Side-chain changes in a minibinder against ferritin

The binder covered a largely helical, acid-rich surface of ferritin, the iron-storage protein, where aromatic and aliphatic side chains lay exposed among the carboxylates. Its strands and loops rested against the target's helices, while one of its own helices reached an acidic loop alongside.

Target sequence: MPVKSLLTSNEKTLLNRAVEAELYASNFYRHLANQCQRLGYFGAQKYFQAEAGHEVEHYQALASFINDRGDVATVPTIEAPEDEITSLRDAIEAAFDTELQLERDYSDWYRRCDSEVTRQFLLQFLEIQRKAVGEFGDLIARLDRAGDDPCGLLLIDKELGE

Starting binder, 91 residues: DDDDIEDLIDYLERNGFELLDRYRYRDNDDNDLYVFSLRGPGFRVRREARRLIRRYLRERNLDDDFVFRVYPSFVDDDGRSIRLVVRRRRR

Folding the sequences together gives this model.
């Protein structure tokens, strides 16, 4: 007989919603990578593929925590991303929006947790999201400097691929 | 700007969406990002929301003025909730 779950019913629900959010984010970054390749931004394509991998690592950390607490992480159905990306700016803004929403979601989940152990576990994600939001905000500022200049955009693209 | 976005939300509400929450993020250049949490009237809520928003923007000649994205909501546990992100295009 498995160990009785150390998570409250509420904590099981919110942590599994975080699992779903990270898997969606991973697929969303795969979508951005594919769209960037079609647009000719190969650096951004590589960058977003790497970001998709990071979101899988976040999923794995969440799943491991749930399982370690004597519960079972879910593997939910994930709807396909359908956003059309028409420029490098669209892709970077979409990434910024995604990371900002995750930051707010993790803040909400942190506030609603029932135990200090779960709160401490979630703190790492708040830090991750703070850094990600800042990074994409900086990239938007760089895009503002480049405007519509193809050379400037390709320079930013090259930097993303490094 | 605010008026067009308020009218968009009213339009969605007239078409069966319920506004659950909203906030605004303003960057250092005074560009606003508007975020709305909405509950839709049935299934395929993200697809229906995109259809309605695209129609609204096109009918008012605002489709070149705004960027929007519809995300699933992960904090609401009902399967019919979305997160709508809207901003004006930057130049």
């Amino acid at each position: 007989m498995p160990v009785k779950s150390l998570l409250t019913s509420n904590e099981k629900t919110l942590l599994n919603r975080a699992v779903e959010a990270e898997l969606y984010a991973s697929n969303f970054y795969r979508h951005l990578a594919n769209q960037c390749q079609r647009l000719g931004y190969f650096g951004a394509q590589k960058y977003f593929q790497a970001e998709a991998g990071h979101e899988v690592e976040h999923y794995q950390a969440l799943a491991s925590f749930i399982n370690d607490r004597g519960d079972v992480a879910t593997v939910p159905t994930i709807e396909a991303p359908e956003d059309e990306i028409t420029s490098l700016r669209d892709a970077i803004e979409a990434a910024f929006d995604t990371e900002l929403q995750l930051e707010r979601d993790y803040s909400d989940w942190y506030r609603r947790c029932d135990s200090e152990v779960t709160r401490q576990f979630l703190l790492q994600f708040l830090e991750i999201q703070r850094k990600a939001v800042g990074e994409f905000g900086d990239l938007i500022a760089r895009l503002d400097r480049a405007g519509d200049d193809p050379c400037g955009l390709l320079l930013i693209d090259k930097e993303l691929g490094e | 700007d605010d008026d067009d976005i308020e009218d968009l939300i009213d339009y969605l509400e007239r078409n069966g969406f319920e506004l659950l929450d909203r906030y605004r993020y303003r960057d250092n250049d005074d560009n606003d990002l508007y975020v709305f949490s909405l509950r839709g009237p049935g299934f395929r809520v993200r697809r229906e929301a995109r259809r309605l928003i695209r129609r609204y923007l096109r009918e008012r000649n605002l489709d070149d003025d705004f960027v929007f994205r519809v995300y699933p909501s992960f904090v609401d546990d009902d399967g019919r909730s979305i997160r709508l992100v809207v901003r004006r295009r930057r130049r």

All structures and effects on binding described here were computed predictions, presumably reasonable but never measured.

Trial 1. Y23->F removed a hydroxyl from the binder's first strand, where the tyrosine had hydrogen-bonded to target Q101 and R104 and lain against R104. Predicted binding hardly moved, and the starting design remained the incumbent. F23 kept the packing without the hydrogen bonds, which suggested that they contributed little.

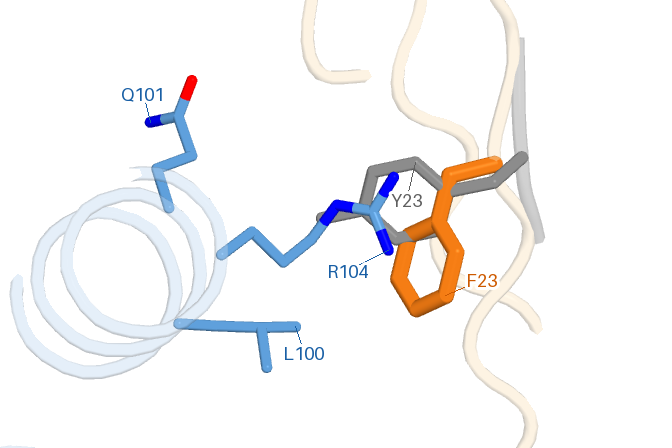
Y23->F beside target L100, Q101 and R104, with the old side chain gray, the new one orange and target residues blue. These views use one predicted model apiece and draw its polar contacts as dashes; some don't hold up in repeat predictions, and the text doesn't count them.

Trial 2. F74->V/V85->K altered a binder loop residue that had nestled among target E20, A21, Y24 and W109, and a fourth-strand residue touching target D97 and Q101. Predicted binding strength shrank sharply, and the pair was dropped. The variant could not be placed reliably on ferritin. Losing the aromatic ring was a plausible cause, but could not be separated from adding the lysine.

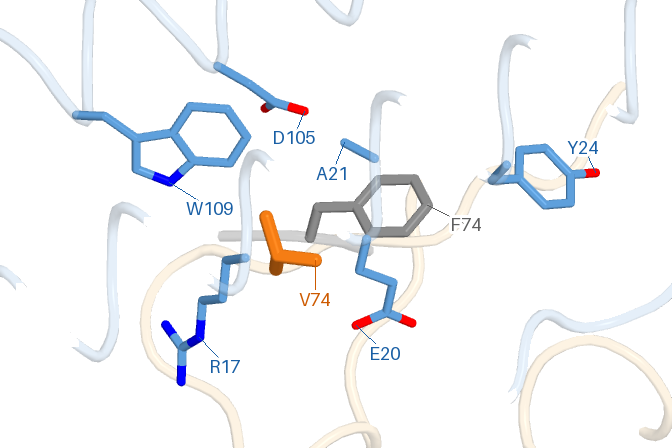
F74->V among target residues including E20, A21, Y24 and W109.

Trial 3. R83->K replaced a fourth-strand arginine that had packed against and hydrogen-bonded to target Q101 and paired with target D105. It neither helped nor hurt computed binding and was not kept. Lysine preserved the packing and the salt bridge, so the hydrogen bond appeared dispensable.

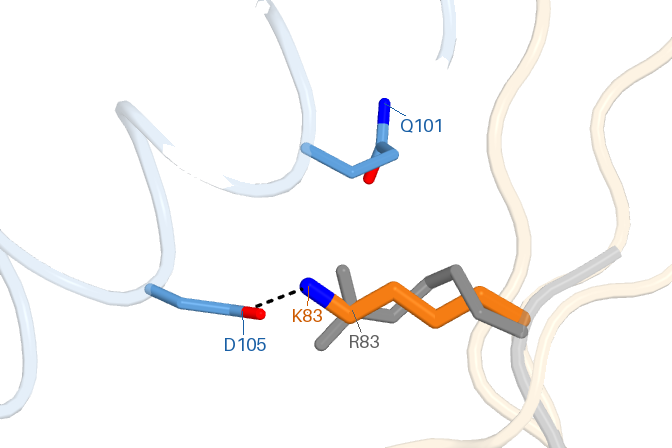
R83->K beside target Q101 and D105.

Trial 4. Y71->M replaced a third-strand tyrosine that had touched target F28 and D97 and hydrogen-bonded to the backbone of target A94. Compared with the incumbent, it produced tighter predicted binding and was carried forward. M71 lay along target D97, T98 and Q101, while binder V85 lost its packing there. The flexible side chain probably fitted this stretch of helix better than the rigid ring.

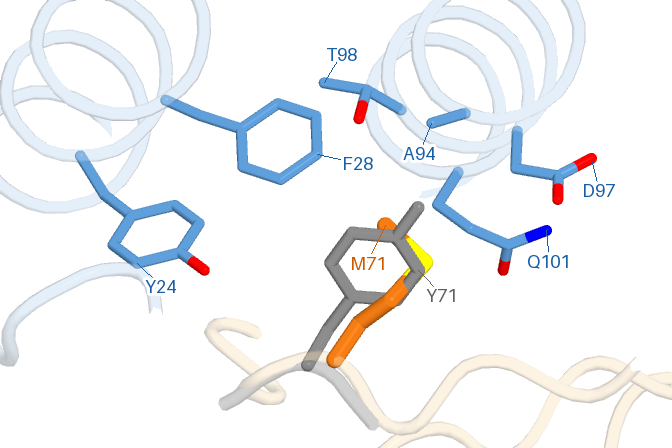
Y71->M with target F28, A94, D97, T98 and Q101.

Trial 5. Y23->F was tried on the new incumbent, where the tyrosine still hydrogen-bonded to target Q101 and R104. It left modelled binding about where it was, and tyrosine stayed. The ring again rested on target R104, apparently enough for this position.

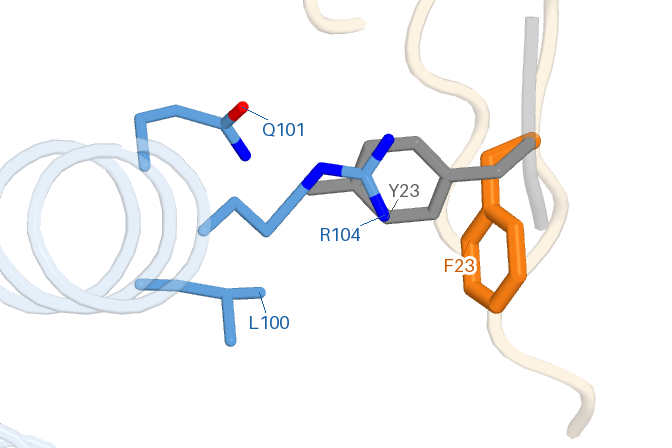
Y23->F near target L100, Q101 and R104.

Trial 6. Y25->M/R46->L replaced a first-strand ring lying on target F96 and L100, and a second-helix arginine that had paired with target E79 and hydrogen-bonded to target Y24 and the A80 backbone. Expected binding strength fell, so the incumbent stood. M25 kept only target L100, and L46 still touched target E79 but without a salt bridge. Either the reduced hydrophobic cover or the lost charge could have been responsible.

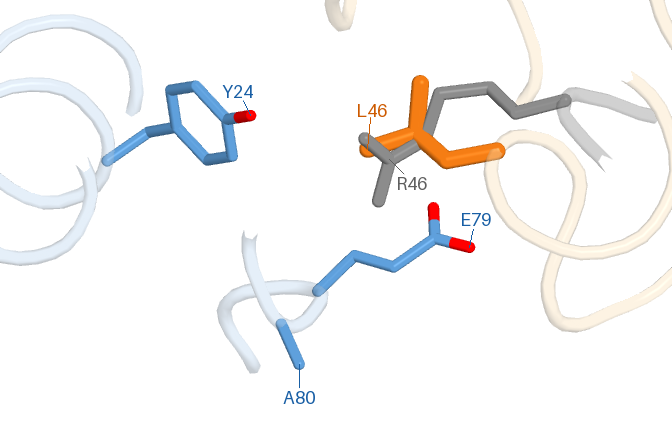
R46->L beside target Y24, E79 and A80.

Trial 7. D29->M/V85->P changed a binder loop aspartate that had sat near target D144, and the valine that by then only grazed target D97. The pair helped predicted binding and became part of the incumbent. M29 merely brushed target D144, P85 settled against target D97, and binder Y23 and L33 gained packing on target L100 and F96, respectively. Relief of charge repulsion and a closer fit were both likely, though neither change was tested alone.

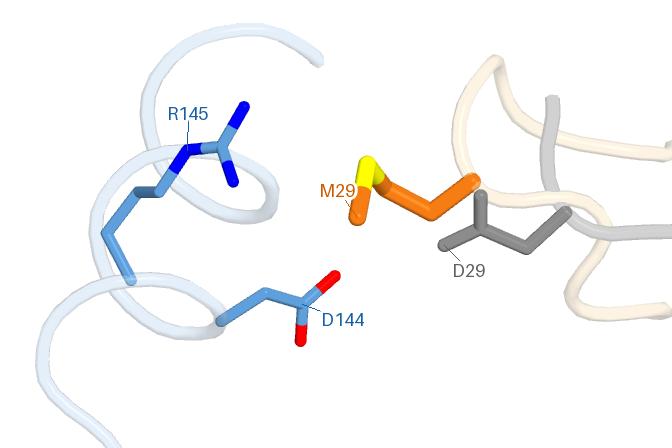
D29->M near target D144 and R145.

Trial 8. V35->H/R46->N/F74->W altered a second-strand valine that had just reached target Q101, the arginine paired with target E79, and the ring among target E20, A21, Y24 and W109. Against the incumbent, this gave far looser computed binding and was discarded. H35 gained contacts with target D97, L100 and Q101, but N46 lost the salt bridge, and W74 packed only against target R17 and W109. Binder R69 and M71 also lost contacts. Tryptophan may have been too bulky for the site, although the histidine or asparagine could also have unsettled the interface.

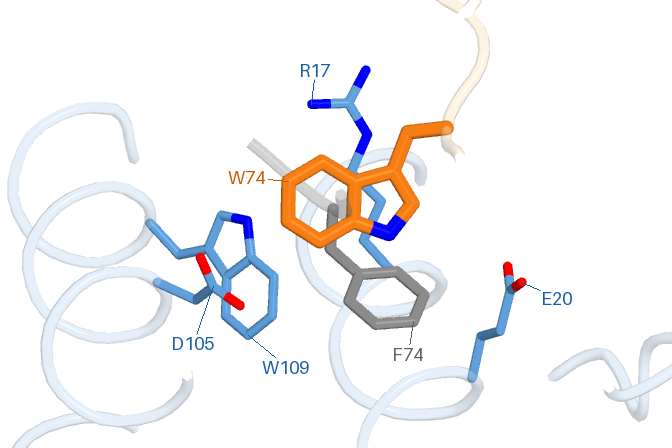
F74->W with target R17, E20, D105 and W109, the old binder superimposed on the new pose.

Trial 9. M29->R/L52->F/P85->R changed the methionine near target D144, a second-helix leucine without lasting target contact, and the proline on target D97. The combination greatly impaired predicted binding and was not kept. Yet R29 formed a salt bridge with target D144, and R85 touched target D97 and hydrogen-bonded to Q101. Binder Y23 lost its contact with target L100, but the contacts did not explain so large a drop.

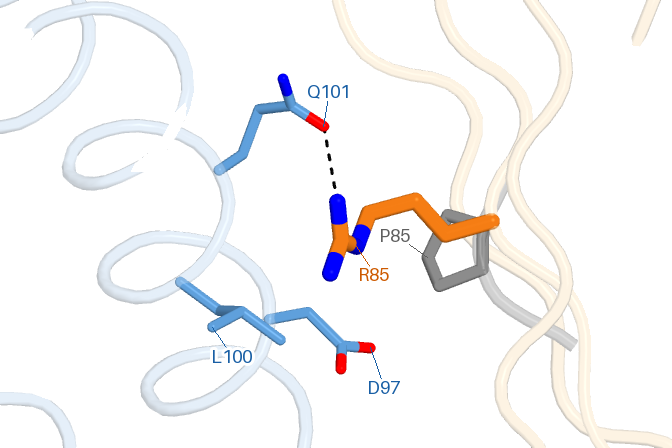
P85->R beside target D97, L100 and Q101.

Trial 10. Y25->F took the hydroxyl from the ring covering target F96 and L100. Modelled binding strength persisted, and the incumbent was unchanged. F25 kept both contacts, suggesting that the ring was what suited this hydrophobic patch.

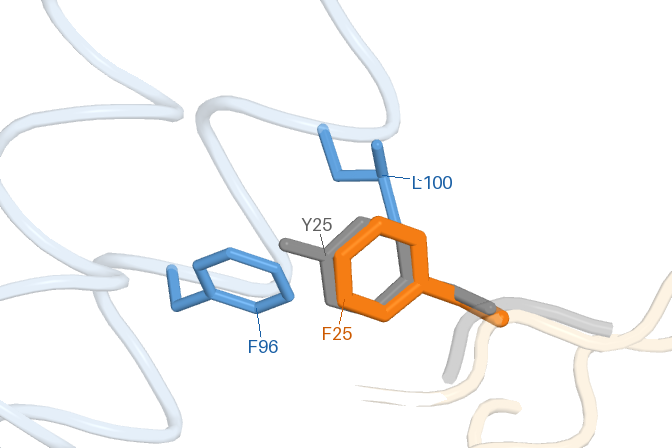
Y25->F against target F96 and L100.

Trial 11. N28->K/V70->I/R83->N changed a loop residue and a third-strand residue, neither in steady contact with ferritin, along with the arginine engaging target Q101 and D105. Together they helped computed binding, and all were carried forward. K28 paired with target D138, I70 made no lasting contact, and N83 retained only packing on target Q101. Binder R46 also gained a salt bridge to target E82. The new charge pairs may have outweighed the lost one, but no single change could be credited.

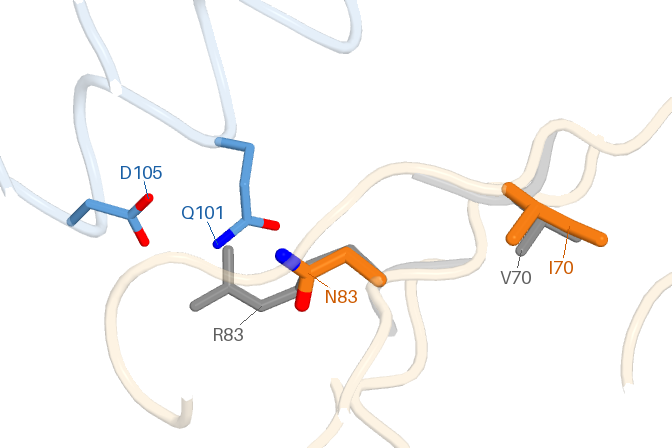
R83->N and V70->I with target Q101 and D105.

Trial 12. Y23->F/R46->I/N61->G altered the tyrosine contacting target L100, Q101 and R104, the arginine bridging target E79 and E82, and a loop residue without a steady partner. Predicted binding was about equivalent to that of the incumbent, which stayed. F23 kept its packing, G61 found no partner, and I46 touched only target E79. The arginine's salt bridges thus seemed expendable here, perhaps offset by new hydrogen bonds from binder N83 and the P72 backbone to target Q101.

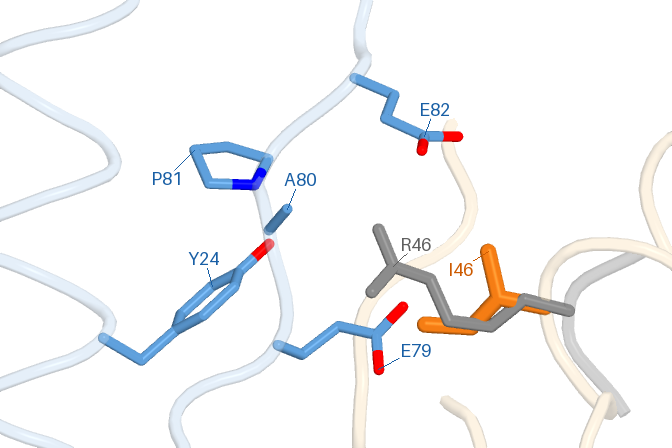
R46->I beside target Y24 and the loop from E79 to E82.

Trial 13. G42->S added a small side chain at a binder loop position that had no persistent contact with ferritin. It did not appreciably move expected binding and was left out. Serine found no partner either, which probably explained the indifference.

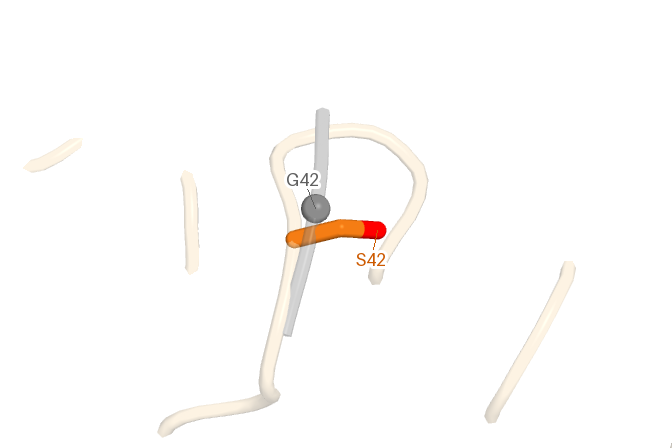
G42->S, with no target residue near enough to draw.

Trial 14. R50->P/R69->L/D77->E changed a second-helix arginine paired with target E82, a third-strand arginine bridging target E93 and D97 and hydrogen-bonding to the D90 backbone, and a loop aspartate near target E20. Predicted binding strength fell steeply, and the variant was dropped. Its placement was too uncertain for contacts to be read. Lost salt bridges and a proline within a helix were both plausible causes.

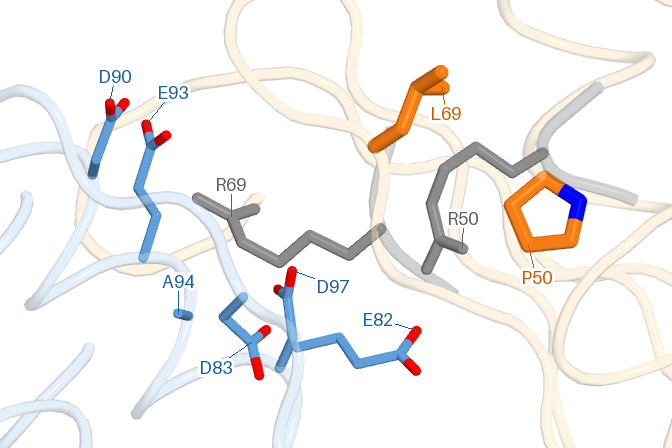
R69->L and R50->P with target E82, D90, E93 and D97, the variant superimposed on the earlier design's pose.

Trial 15. Y23->F/D76->Y changed the tyrosine at target L100, Q101 and R104, and a loop aspartate with no steady contact. The pair neither helped nor hurt modelled binding and was not adopted. F23 kept its packing, and binder D21 paired with target R104. Y76 only skimmed target R17, probably burying too little surface to matter.

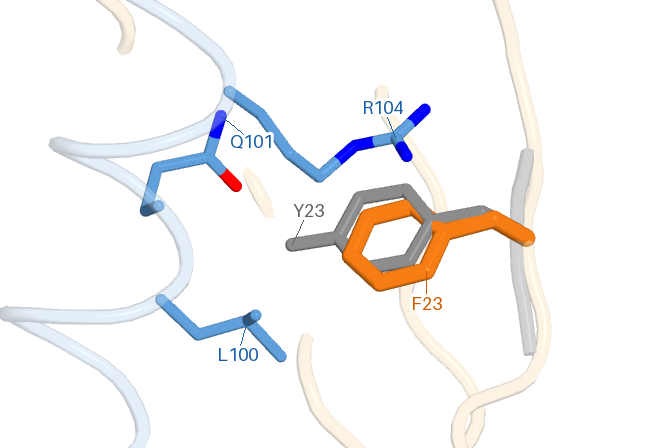
Y23->F with target L100, Q101 and R104.

Trial 16. Y23->F was applied alone to the tyrosine lying on target L100 and R104 and hydrogen-bonding to Q101. Computed binding roughly matched that of the incumbent, which was retained. Binder F23 and Y25 both lost target L100, while binder D21 gained a salt bridge to target R104, possibly in compensation.

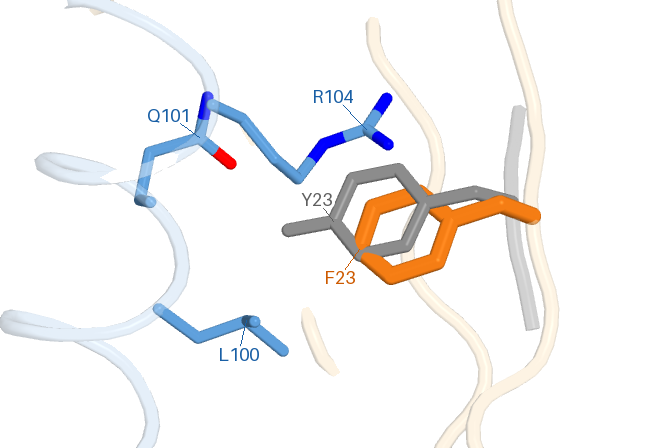
Y23->F alongside target L100, Q101 and R104.

Trial 17. Y25->V/R69->N/F74->Y changed the ring on target F96 and L100, the arginine at target D90, E93, A94 and D97, and the ring among target E20, A21, Y24 and W109. This impaired predicted binding and was discarded. V25 scarcely reached target L100, and N69 made only a hydrogen bond to target D97. Y74 gained target R17 but lost Y24 and W109. Reduced aromatic packing and lost salt bridges could each have contributed.

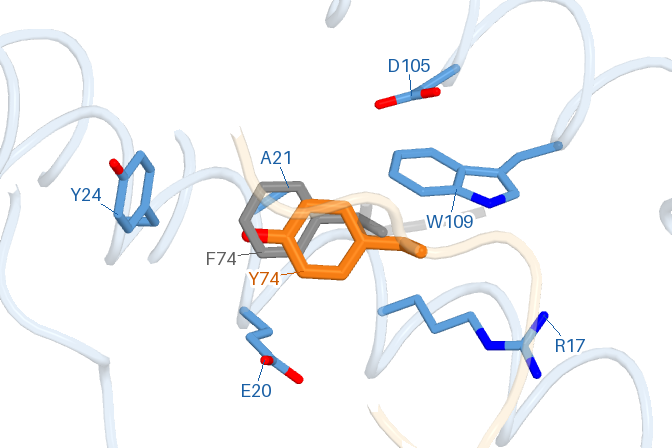
F74->Y among target R17, E20, A21, Y24 and W109.

The best design overall was the one from trial 11, predicted to bind far better than the start. It carried N28->K/D29->M/V70->I/Y71->M/R83->N/V85->P.

Final binder: DDDDIEDLIDYLERNGFELLDRYRYRDKMDNDLYVFSLRGPGFRVRREARRLIRRYLRERNLDDDFVFRIMPSFVDDDGRSINLPVRRRRR

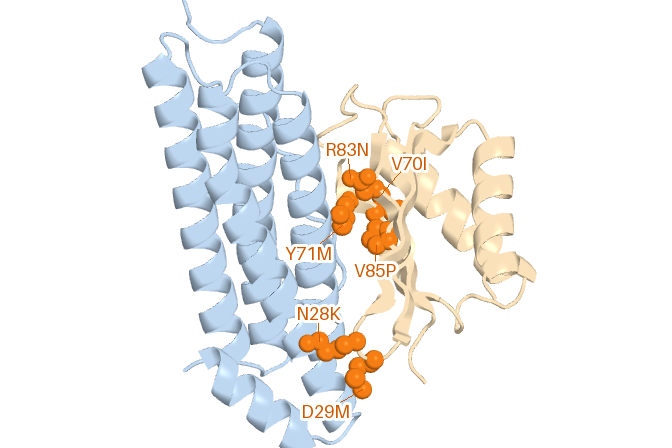
The final complex, with ferritin pale blue, the binder pale orange and side chains differing from the start as orange spheres.

The predictions favored a close-fitting, uncharged center with basic side chains around it. Methionine at binder position 71, against target D97 and Q101, was the only gain isolated to a single change. Proline at binder 85, a neutral residue at 29 near target D144, and lysine at 28 facing target D138 were favored within combinations. The best design also kept binder F74 against target Y24 and W109, an aromatic ring at binder 25 over target F96 and L100, and binder R69 and R87 at target E93 and D97. Binder R46 and R50 met the acidic loop, although R46 was replaceable in one setting. The hydroxyls of binder Y23 and Y25 appeared optional.

The predictions disfavored variants that replaced binder F74 or R69, removed the ring at 25, put a long basic residue at 85 or placed proline in the second helix, though each such change came with others. Even on this acidic surface, an extra salt bridge did not guarantee tighter predicted binding.